# Reading a nanobody interface on glucosyl-3-phosphoglycerate phosphatase

The binder covers a patch of helices and adjoining loops on glucosyl-3-phosphoglycerate phosphatase, where charged, polar and nonpolar side chains lie close together. Every structure here is a prediction, and every outcome is computed from those structures rather than measured.

Target sequence: MRLIMVRHGETTWNAEHRLQGHDNAPLSPRGIRQVQRFIDFAKAMEPDHVVVSDLGRTRQTASLLGYGDAPLDPRLREIDMGTWTGRVKHELEAERPHEYLAWRAGTFTPERGEPWADFCARIVDGLRDCLRKCNGDTLAIVHGGVIRAACHAFLGLPPSRVVPVTPGTATILSFDAADAPTARLEAYNIAAVTPDFDAPD

The binder is a nanobody (VHH), starting from this sequence: QLQLVESGGGLVQPGGSLRLSCEASGSTSGIDSMAWYRQAPGKQRELVAWILRDGTAIYADSVKGRFTISRDNAKNTVYLQMNSLRPEDTAIYYCAALTGGGGLVELHWGKGTPVTVSS

Here is the predicted structure of the unmutated complex.
């Protein structure tokens, strides 16, 4: 059985290099095009079950993929970044380089933010429920942090050992059973097969 | 064949208000989401607000707190209440509807309604 995790399309805050968390910045024009090009790939997966994070950007992505009626699961939200929400990434890195690196590694929590361990726990809880429900392939429309938490929990790959997940890409984990303690990595950070050399706008 | 017809645009002073309406007609049963976009002269068309089937709204930063999107699913109509208007809100405002679900997913556009905020 497969868990197919899709990161939402680029948002306006992604384009501005701002940390987003639970804020509902909309998909950018590029983000809409990324998702539209991904439609055929998503349909080719033939998922038995679809679940969507309840944040605006994942719901916009789900609508664009034809899954606007899919069930929502708030356990699959992006990590809450607390007081770092909306901050520009390179400014944080310049001002607080040690805290920024520790946050990227899952060992620092911004004020009012969510600890990495708590985040991983709720992601595992939500994803396991999906695997138990469908006894087949699950498509989850989620966030970059969610995918990295799943890789950490199910593969033993800590967030410091993987590159960031690109908007509008898929990551696929293979489970022998719904209750299997670990998975195998089938694909990470894959895009639609057609290069975007001539993207219309 | 889905048609979108905008109304309610016009000339207004800074600080004023307008309410835009967009009525969908024809093949309306497949509508998932509706949205308002705008395009100022010489600029790219940009999202103003997106409203999901359940009424959940998503706003561009530039309009948060000033504009409110709403929909009447029984009338297949989307509204944009625009308050505290500024000269930079001057644009042609386009209604959009997203259709699909099991088939071709398409974003459909109205002809637009001009809004001018004169200082």
């Amino acid at each position: 059985m497969r868990l197919i995790m899709v990161r939402h399309g680029e948002t306006t805050w992604n384009a501005e290099h701002r940390l987003q968390g639970h804020d509902n910045a909309p998909l950018s024009p590029r983000g809409i095009r990324q998702v539209q090009r991904f439609i055929d790939f998503a349909k080719a997966m033939e998922p038995d079950h679809v679940v969507v994070s309840d944040l605006g950007r994942t719901r916009q992505t789900a609508s664009l993929l034809g899954y606007g009626d899919a069930p929502l699961d708030p356990r699959l939200r992006e990590i809450d970044m607390g007081t770092w929400t909306g901050r520009v990434k390179h400014e944080l890195e310049a001002e607080r380089p040690h805290e920024y690196l520790a946050w990227r590694a899952g060992t620092f929590t911004p004020e009012r933010g969510e600890p990495w361990a708590d985040f991983c726990a709720r992601i595992v809880d939500g994803l396991r429920d999906c695997l138990r429900k469908c006894n087949g392939d699950t498509l989850a429309i989620v966030h970059g942090g969610v995918i990295r938490a799943a890789c950490h929990a199910f593969l033993g790959l800590p967030p410091s050992r993987v590159v960031p997940v690109t908007p509008g890409t898929a990551t696929i984990l293979s489970f022998d059973a719904a209750d299997a303690p670990t998975a195998r990595l089938e694909a990470y950070n894959i895009a639609a097969v057609t290069p975007d050399f001539d993207a219309p706008d | 064949q889905l048609q979108l017809v905008e109304s309610g645009g016009g000339l207004v002073q800074p600080g004023g208000s307008l309410r835009l309406s967009c009525e969908a007609s024809g093949s309306t049963s497949g509508i998932d989401s509706m949205a308002w976009y705008r395009q100022a002269p010489g600029k790219q068309r940009e999202l103003v607000a997106w409203i999901l089937r359940d009424g959940t709204a998503i706003y561009a930063d530039s309009v948060k707190g000033r504009f409110t999107i709403s929909r009447d699913n029984a009338k297949n109509t989307v509204y944009l209440q625009m308050n505290s208007l500024r000269p930079e809100d001057t644009a042609i405002y386009y209604c959009a509807a997203l259709t699909g679900g099991g088939g071709l997913v398409e974003l459909h556009w109205g002809k637009g309604t001009p809004v001018t905020v004169s200082s």

Residues are numbered sequentially along each chain, not by an antibody scheme. Each variant adds one mutation to the best design so far and is compared with that design.

## L98F

Binder L98, in CDR3, rests against target S63 and L64. What happens when it becomes phenylalanine?

Predicted affinity is far lower, and the nanobody can no longer be placed reliably on the target. The rigid ring may be too bulky for a spot against the helix that accommodates leucine. L98 stays.

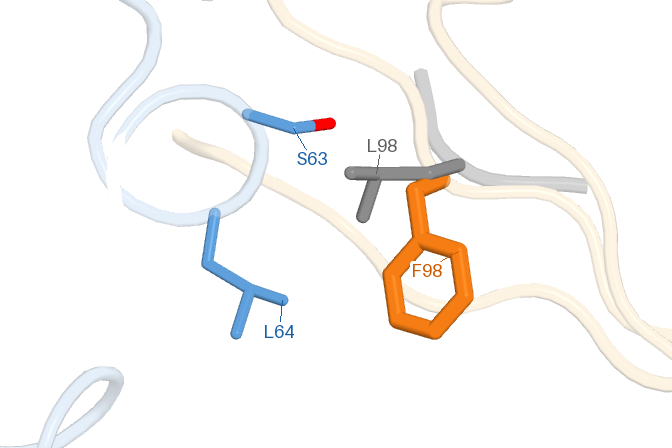
L98F beside target S63 and L64, with the old side chain in gray, the new one in orange and target residues in blue. Only one of the repeated predictions is pictured each time, with dashes for its possible hydrogen bonds; the text counts only contacts that most of the models share.

## D32N

In CDR1, binder D32 hydrogen-bonds to target S63. How does asparagine, similar in shape but uncharged, compare?

It underperforms badly in silico, leaving the binding arrangement uncertain. Asparagine can also form hydrogen bonds, so the missing negative charge may be what matters, though the contacts do not show why. D32 is retained.

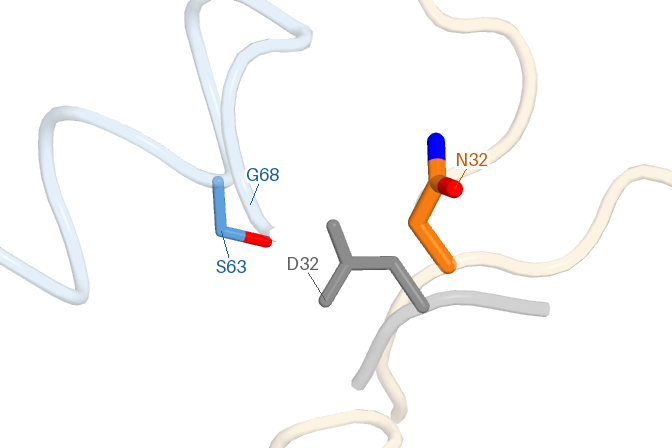
D32N with target S63 and G68.

## I31L

Binder I31, also in CDR1, has no consistent contact with the target. What comes of exchanging it for its isomer leucine?

The mutation is computed to be favorable and is carried forward. L31 makes no lasting contact either, but the hydrogen bond to target S63 passes from binder D32 to binder S33. The benefit is probably indirect, perhaps through a change in how the loop sits.

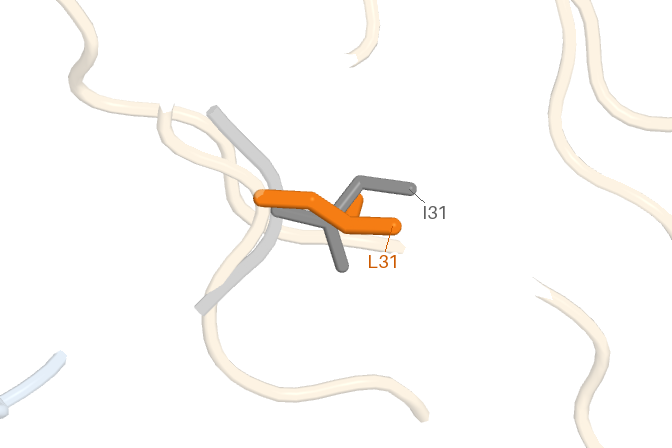
I31L, with no target residue near enough to be drawn.

## R53Y

Binder R53, in CDR2, forms a salt bridge with D69 in a target loop. How does tyrosine fare there?

This variant is computed to be highly unfavorable, and no dependable model of the complex emerges. Tyrosine cannot supply the charge pairing, and its broad ring may also fit poorly where a flexible chain lay. Arginine remains.

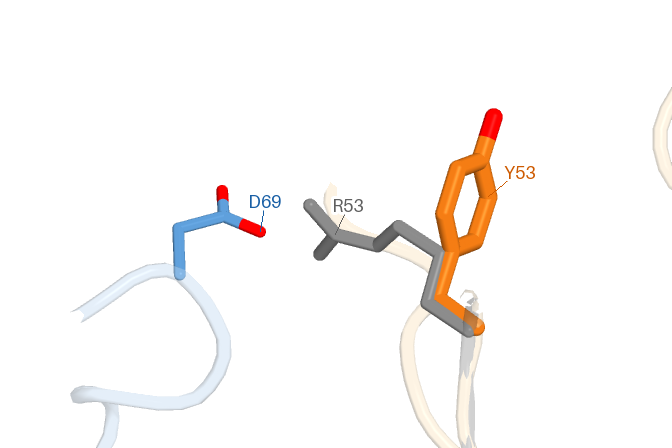
R53Y, laid onto the earlier design's pose, near target D69.

## L52K

Binder L52, in CDR2, lies against target R59. What does lysine do in its place?

Predicted affinity drops steeply, and the nanobody's position on the target becomes unclear. A likely reason is that lysine brings a positive charge next to the arginine while giving up nonpolar packing. The mutation is discarded.

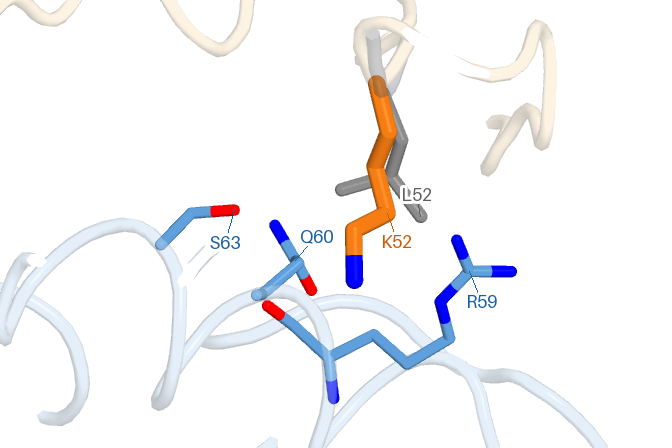
L52K, superimposed on the earlier design's pose, with target R59, Q60 and S63.

## L52F

What if the same leucine, lying against target R59, becomes phenylalanine?

The variant outperforms the best design so far by a wide margin in silico. F52 spreads across target G56, R59 and Q60, and binder I58 gains a contact with target N24. A flat, nonpolar ring seems to cover this helix face more fully than leucine can. L52F is carried forward with I31L.

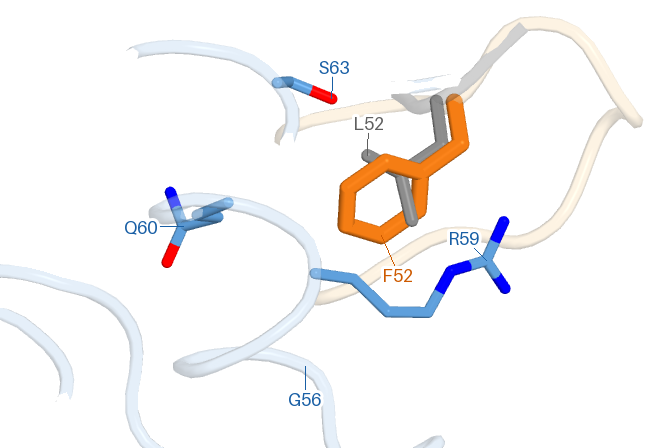
L52F with target G56, R59, Q60 and S63.

## G100A

Binder G100 sits in CDR3 without any stable contact to the target. What is the effect of adding a methyl group to make alanine?

Predicted affinity is higher, so G100A joins I31L+L52F. A100 only grazes target G66, which seems too little to explain the gain. Alanine allows fewer backbone conformations than glycine and may steady the loop.

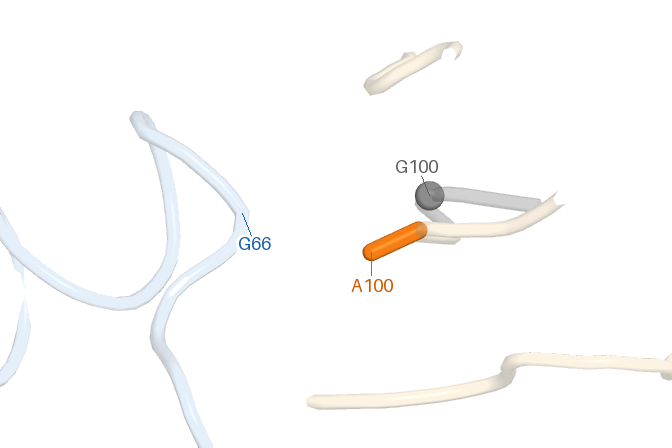
G100A near target G66.

## I58Y

Binder I58, in CDR2, nestles among target N24, P26, G56 and Q60. How does the site respond to tyrosine?

The change is computed to be strongly unfavorable, and I58 is kept. Y58 touches the same residues and adds a hydrogen bond to the backbone of target R57, so contacts alone do not explain the loss. The larger side chain may crowd the junction of loop and helix.

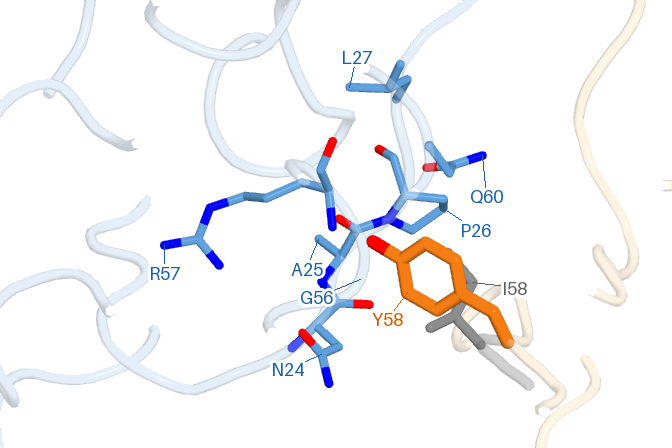
I58Y among target residues including N24, P26, G56, R57 and Q60.

## W50L

The indole of binder W50, in CDR2, leans on target Q60. What follows when leucine replaces it?

The variant underperforms in silico and is set aside. L50 still meets Q60, and binder D32 regains its hydrogen bond to target S63. Leucine probably preserves only part of the broad packing surface that tryptophan offers.

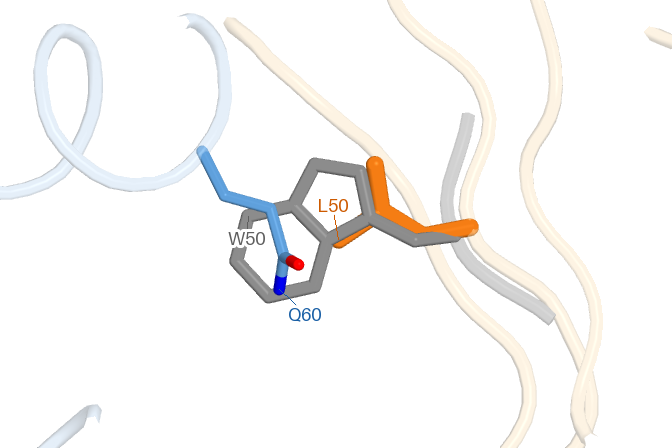
W50L beside target Q60.

## F52Y

In the best design so far, binder F52 covers target R59 and Q60. What difference does the hydroxyl of tyrosine make?

Predicted affinity is much lower. Y52 keeps that packing and hydrogen-bonds to the backbone of target G56 and Q60. Those bonds may not repay the cost of stripping water from the hydroxyl and fitting it against the helix. F52 stays.

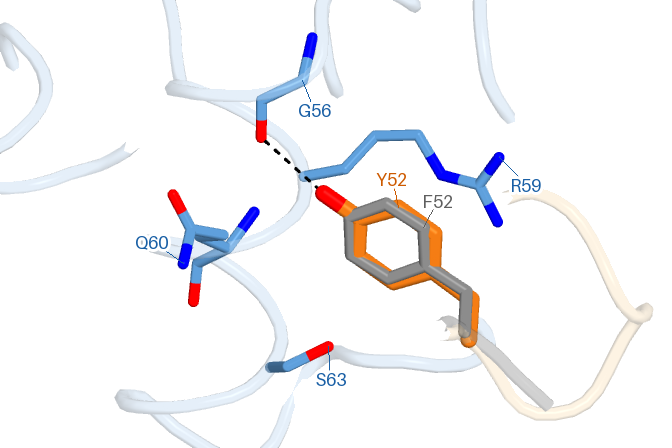
F52Y with target G56, R59, Q60 and S63.

## R53D

Binder R53 pairs with target D69. What results from reversing its charge with aspartate?

The reversal is computed to be unfavorable and is not kept. D53 lies near the likewise negative D69, so repulsion presumably replaces attraction. A hydrogen bond from binder D32 to target S63 reappears but evidently does not compensate.

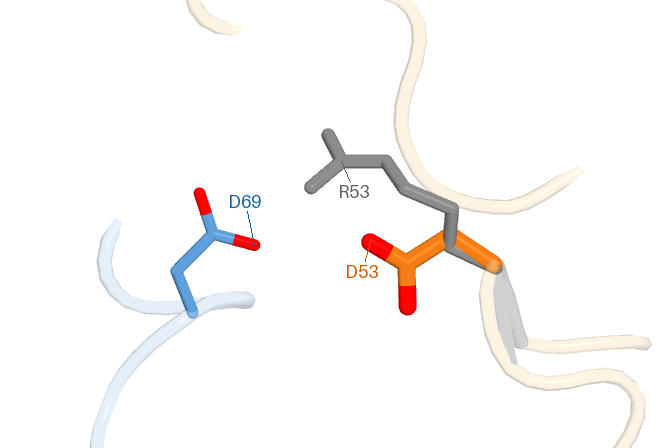
R53D beside target D69.

## W50S

How does the design respond when binder W50, resting on target Q60, becomes serine?

It underperforms severely in silico, with no trustworthy placement on the target. A small polar side chain probably removes even the packing that leucine preserves. Tryptophan is retained.

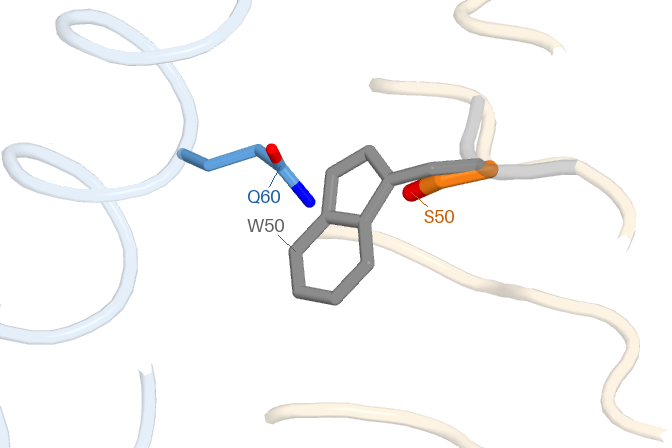
W50S, overlaid on the earlier design's pose, near target Q60.

## R53K

What happens if binder R53, the salt-bridge partner of target D69, becomes lysine?

Predicted affinity is essentially unchanged. K53 forms the same bridge, which suggests that a positive charge on a long, flexible chain matters more than arginine's particular shape. With nothing gained, R53 remains.

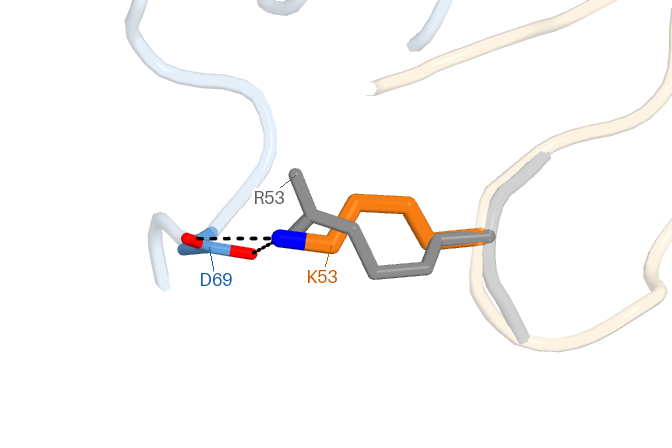
R53K beside target D69.

## W50Q

Binder W50 presses against target Q60. How does a glutamine facing that glutamine compare?

The mutation is computed to be very unfavorable and is dropped. Q50 hydrogen-bonds to Q60, and binder D32 to target S63, while binder I58 loses touch with target G56. Taken with leucine and serine, this suggests that position 50 needs a large, mostly nonpolar surface for which a hydrogen bond is no substitute.

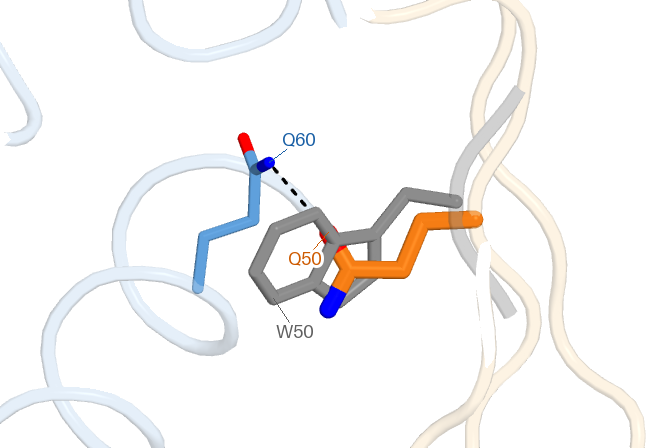
W50Q beside target Q60.

## Y59F

Binder Y59, in CDR2, just brushes target P26. What comes of removing its hydroxyl to give phenylalanine?

The two designs perform about equally in silico, and Y59 stays. F59 makes only glancing contact with target N24 and P26, so the hydroxyl appears to contribute little at this fringe of the interface.

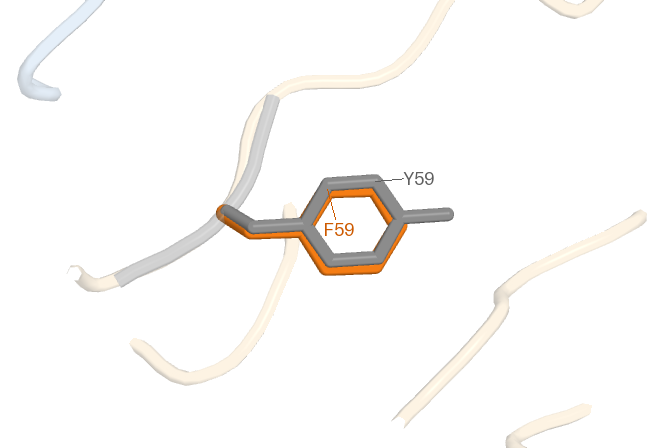
Y59F, with no target residue within drawing range.

## D32K

Binder D32 now makes only faint contact with target S63 and G68. How does lysine fare in this position?

Predicted affinity is lower, although K32 forms a salt bridge with target D69. As with asparagine, losing the negative charge may be the cost, and a further bridge may add little where binder R53 already pairs with D69. The mutation is not adopted.

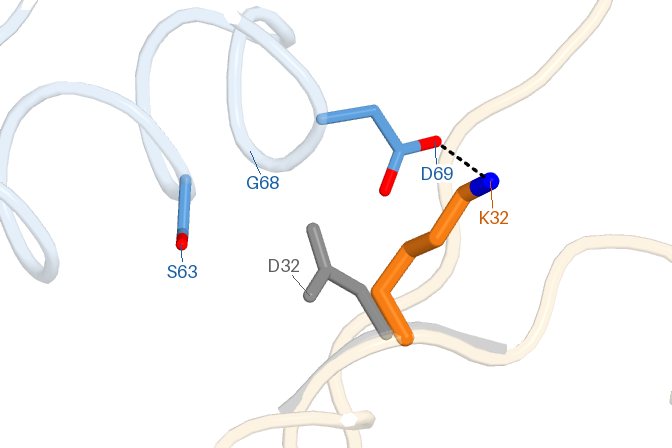
D32K with target S63, G68 and D69.

## D32E

What if binder D32, lightly touching target S63 and G68, is lengthened to glutamate?

The change is computed to be roughly neutral. E32 reaches S63, lying against it and forming a hydrogen bond without a net gain. This fits the idea that charge counts for more here than the bond to S63. Aspartate is kept.

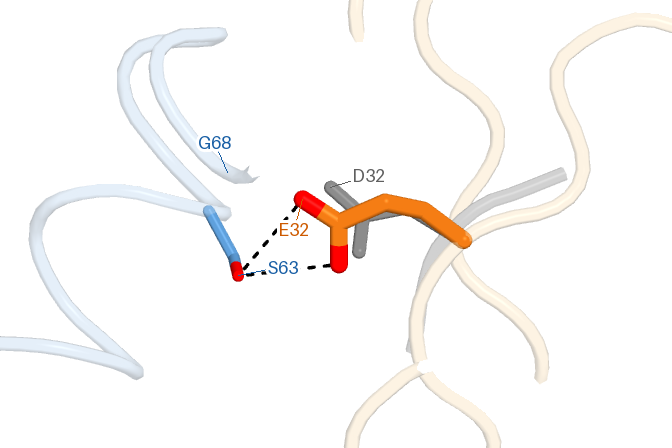
D32E with target S63 and G68.

## T56S

Binder T56, in CDR2, hydrogen-bonds to target R59. What is the effect of serine, which lacks threonine's methyl group?

Predicted affinity stays about level. S56 makes the same hydrogen bond, so the hydroxyl is probably the useful part of the side chain. T56 remains.

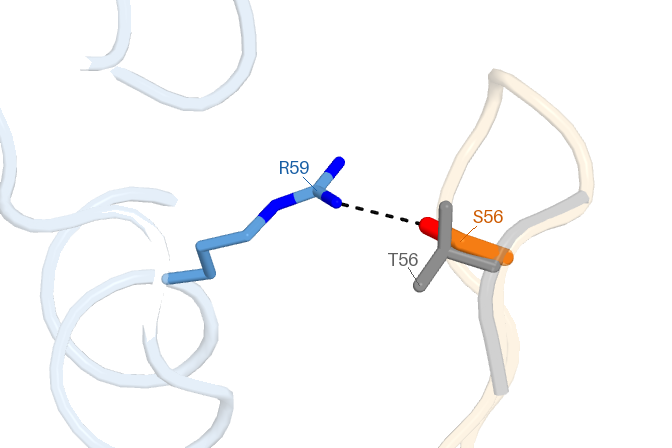
T56S beside target R59.

## The resulting design

The best design overall is I31L+L52F+G100A. It far outperforms the starting design in silico, and its interface is predicted with confidence.

Its sequence is: QLQLVESGGGLVQPGGSLRLSCEASGSTSGLDSMAWYRQAPGKQRELVAWIFRDGTAIYADSVKGRFTISRDNAKNTVYLQMNSLRPEDTAIYYCAALTAGGGLVELHWGKGTPVTVSS

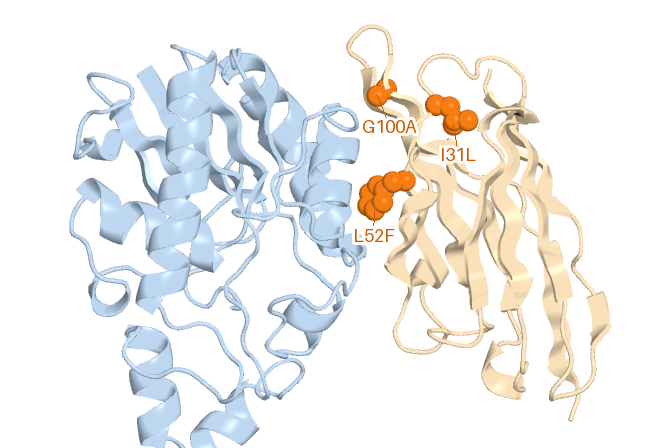
The whole complex, with the target in pale blue, the binder in pale orange and the side chains of I31L+L52F+G100A as orange spheres.

## What this target wants from a binder

The predictions favor broad, mostly nonpolar packing on the target helix that runs through G56, R59 and Q60. Binder CDR2 supplies it with tryptophan at 50, phenylalanine at 52 and the more compact isoleucine at 58, which also reaches target N24 and P26. Farther along the helix, binder L98 covers target S63 and L64 and is preferred over phenylalanine, while binder V105 also meets L64.

Around this core, the models favor arginine or lysine at binder position 53, facing target D69. Either threonine or serine serves at binder position 56, next to target R59. Other modelled contacts go untested: binder D54 pairs with target R59, binder L47 rests on target P26, binder D61 engages target W13 and R18 despite the nearby negative charge of target E16, and the backbone of binder G103 hydrogen-bonds to target K43. At the binder's margins, the predictions prefer leucine at 31, an acidic residue at 32 and alanine at 100, possibly for indirect reasons.

The computed results argue against smaller or polar residues at binder position 50, lysine or tyrosine at 52, tyrosine at 58, phenylalanine at 98, and removing or reversing the charge at 32 or 53. On this surface, an added hydrogen bond or salt bridge does not by itself mean higher predicted affinity.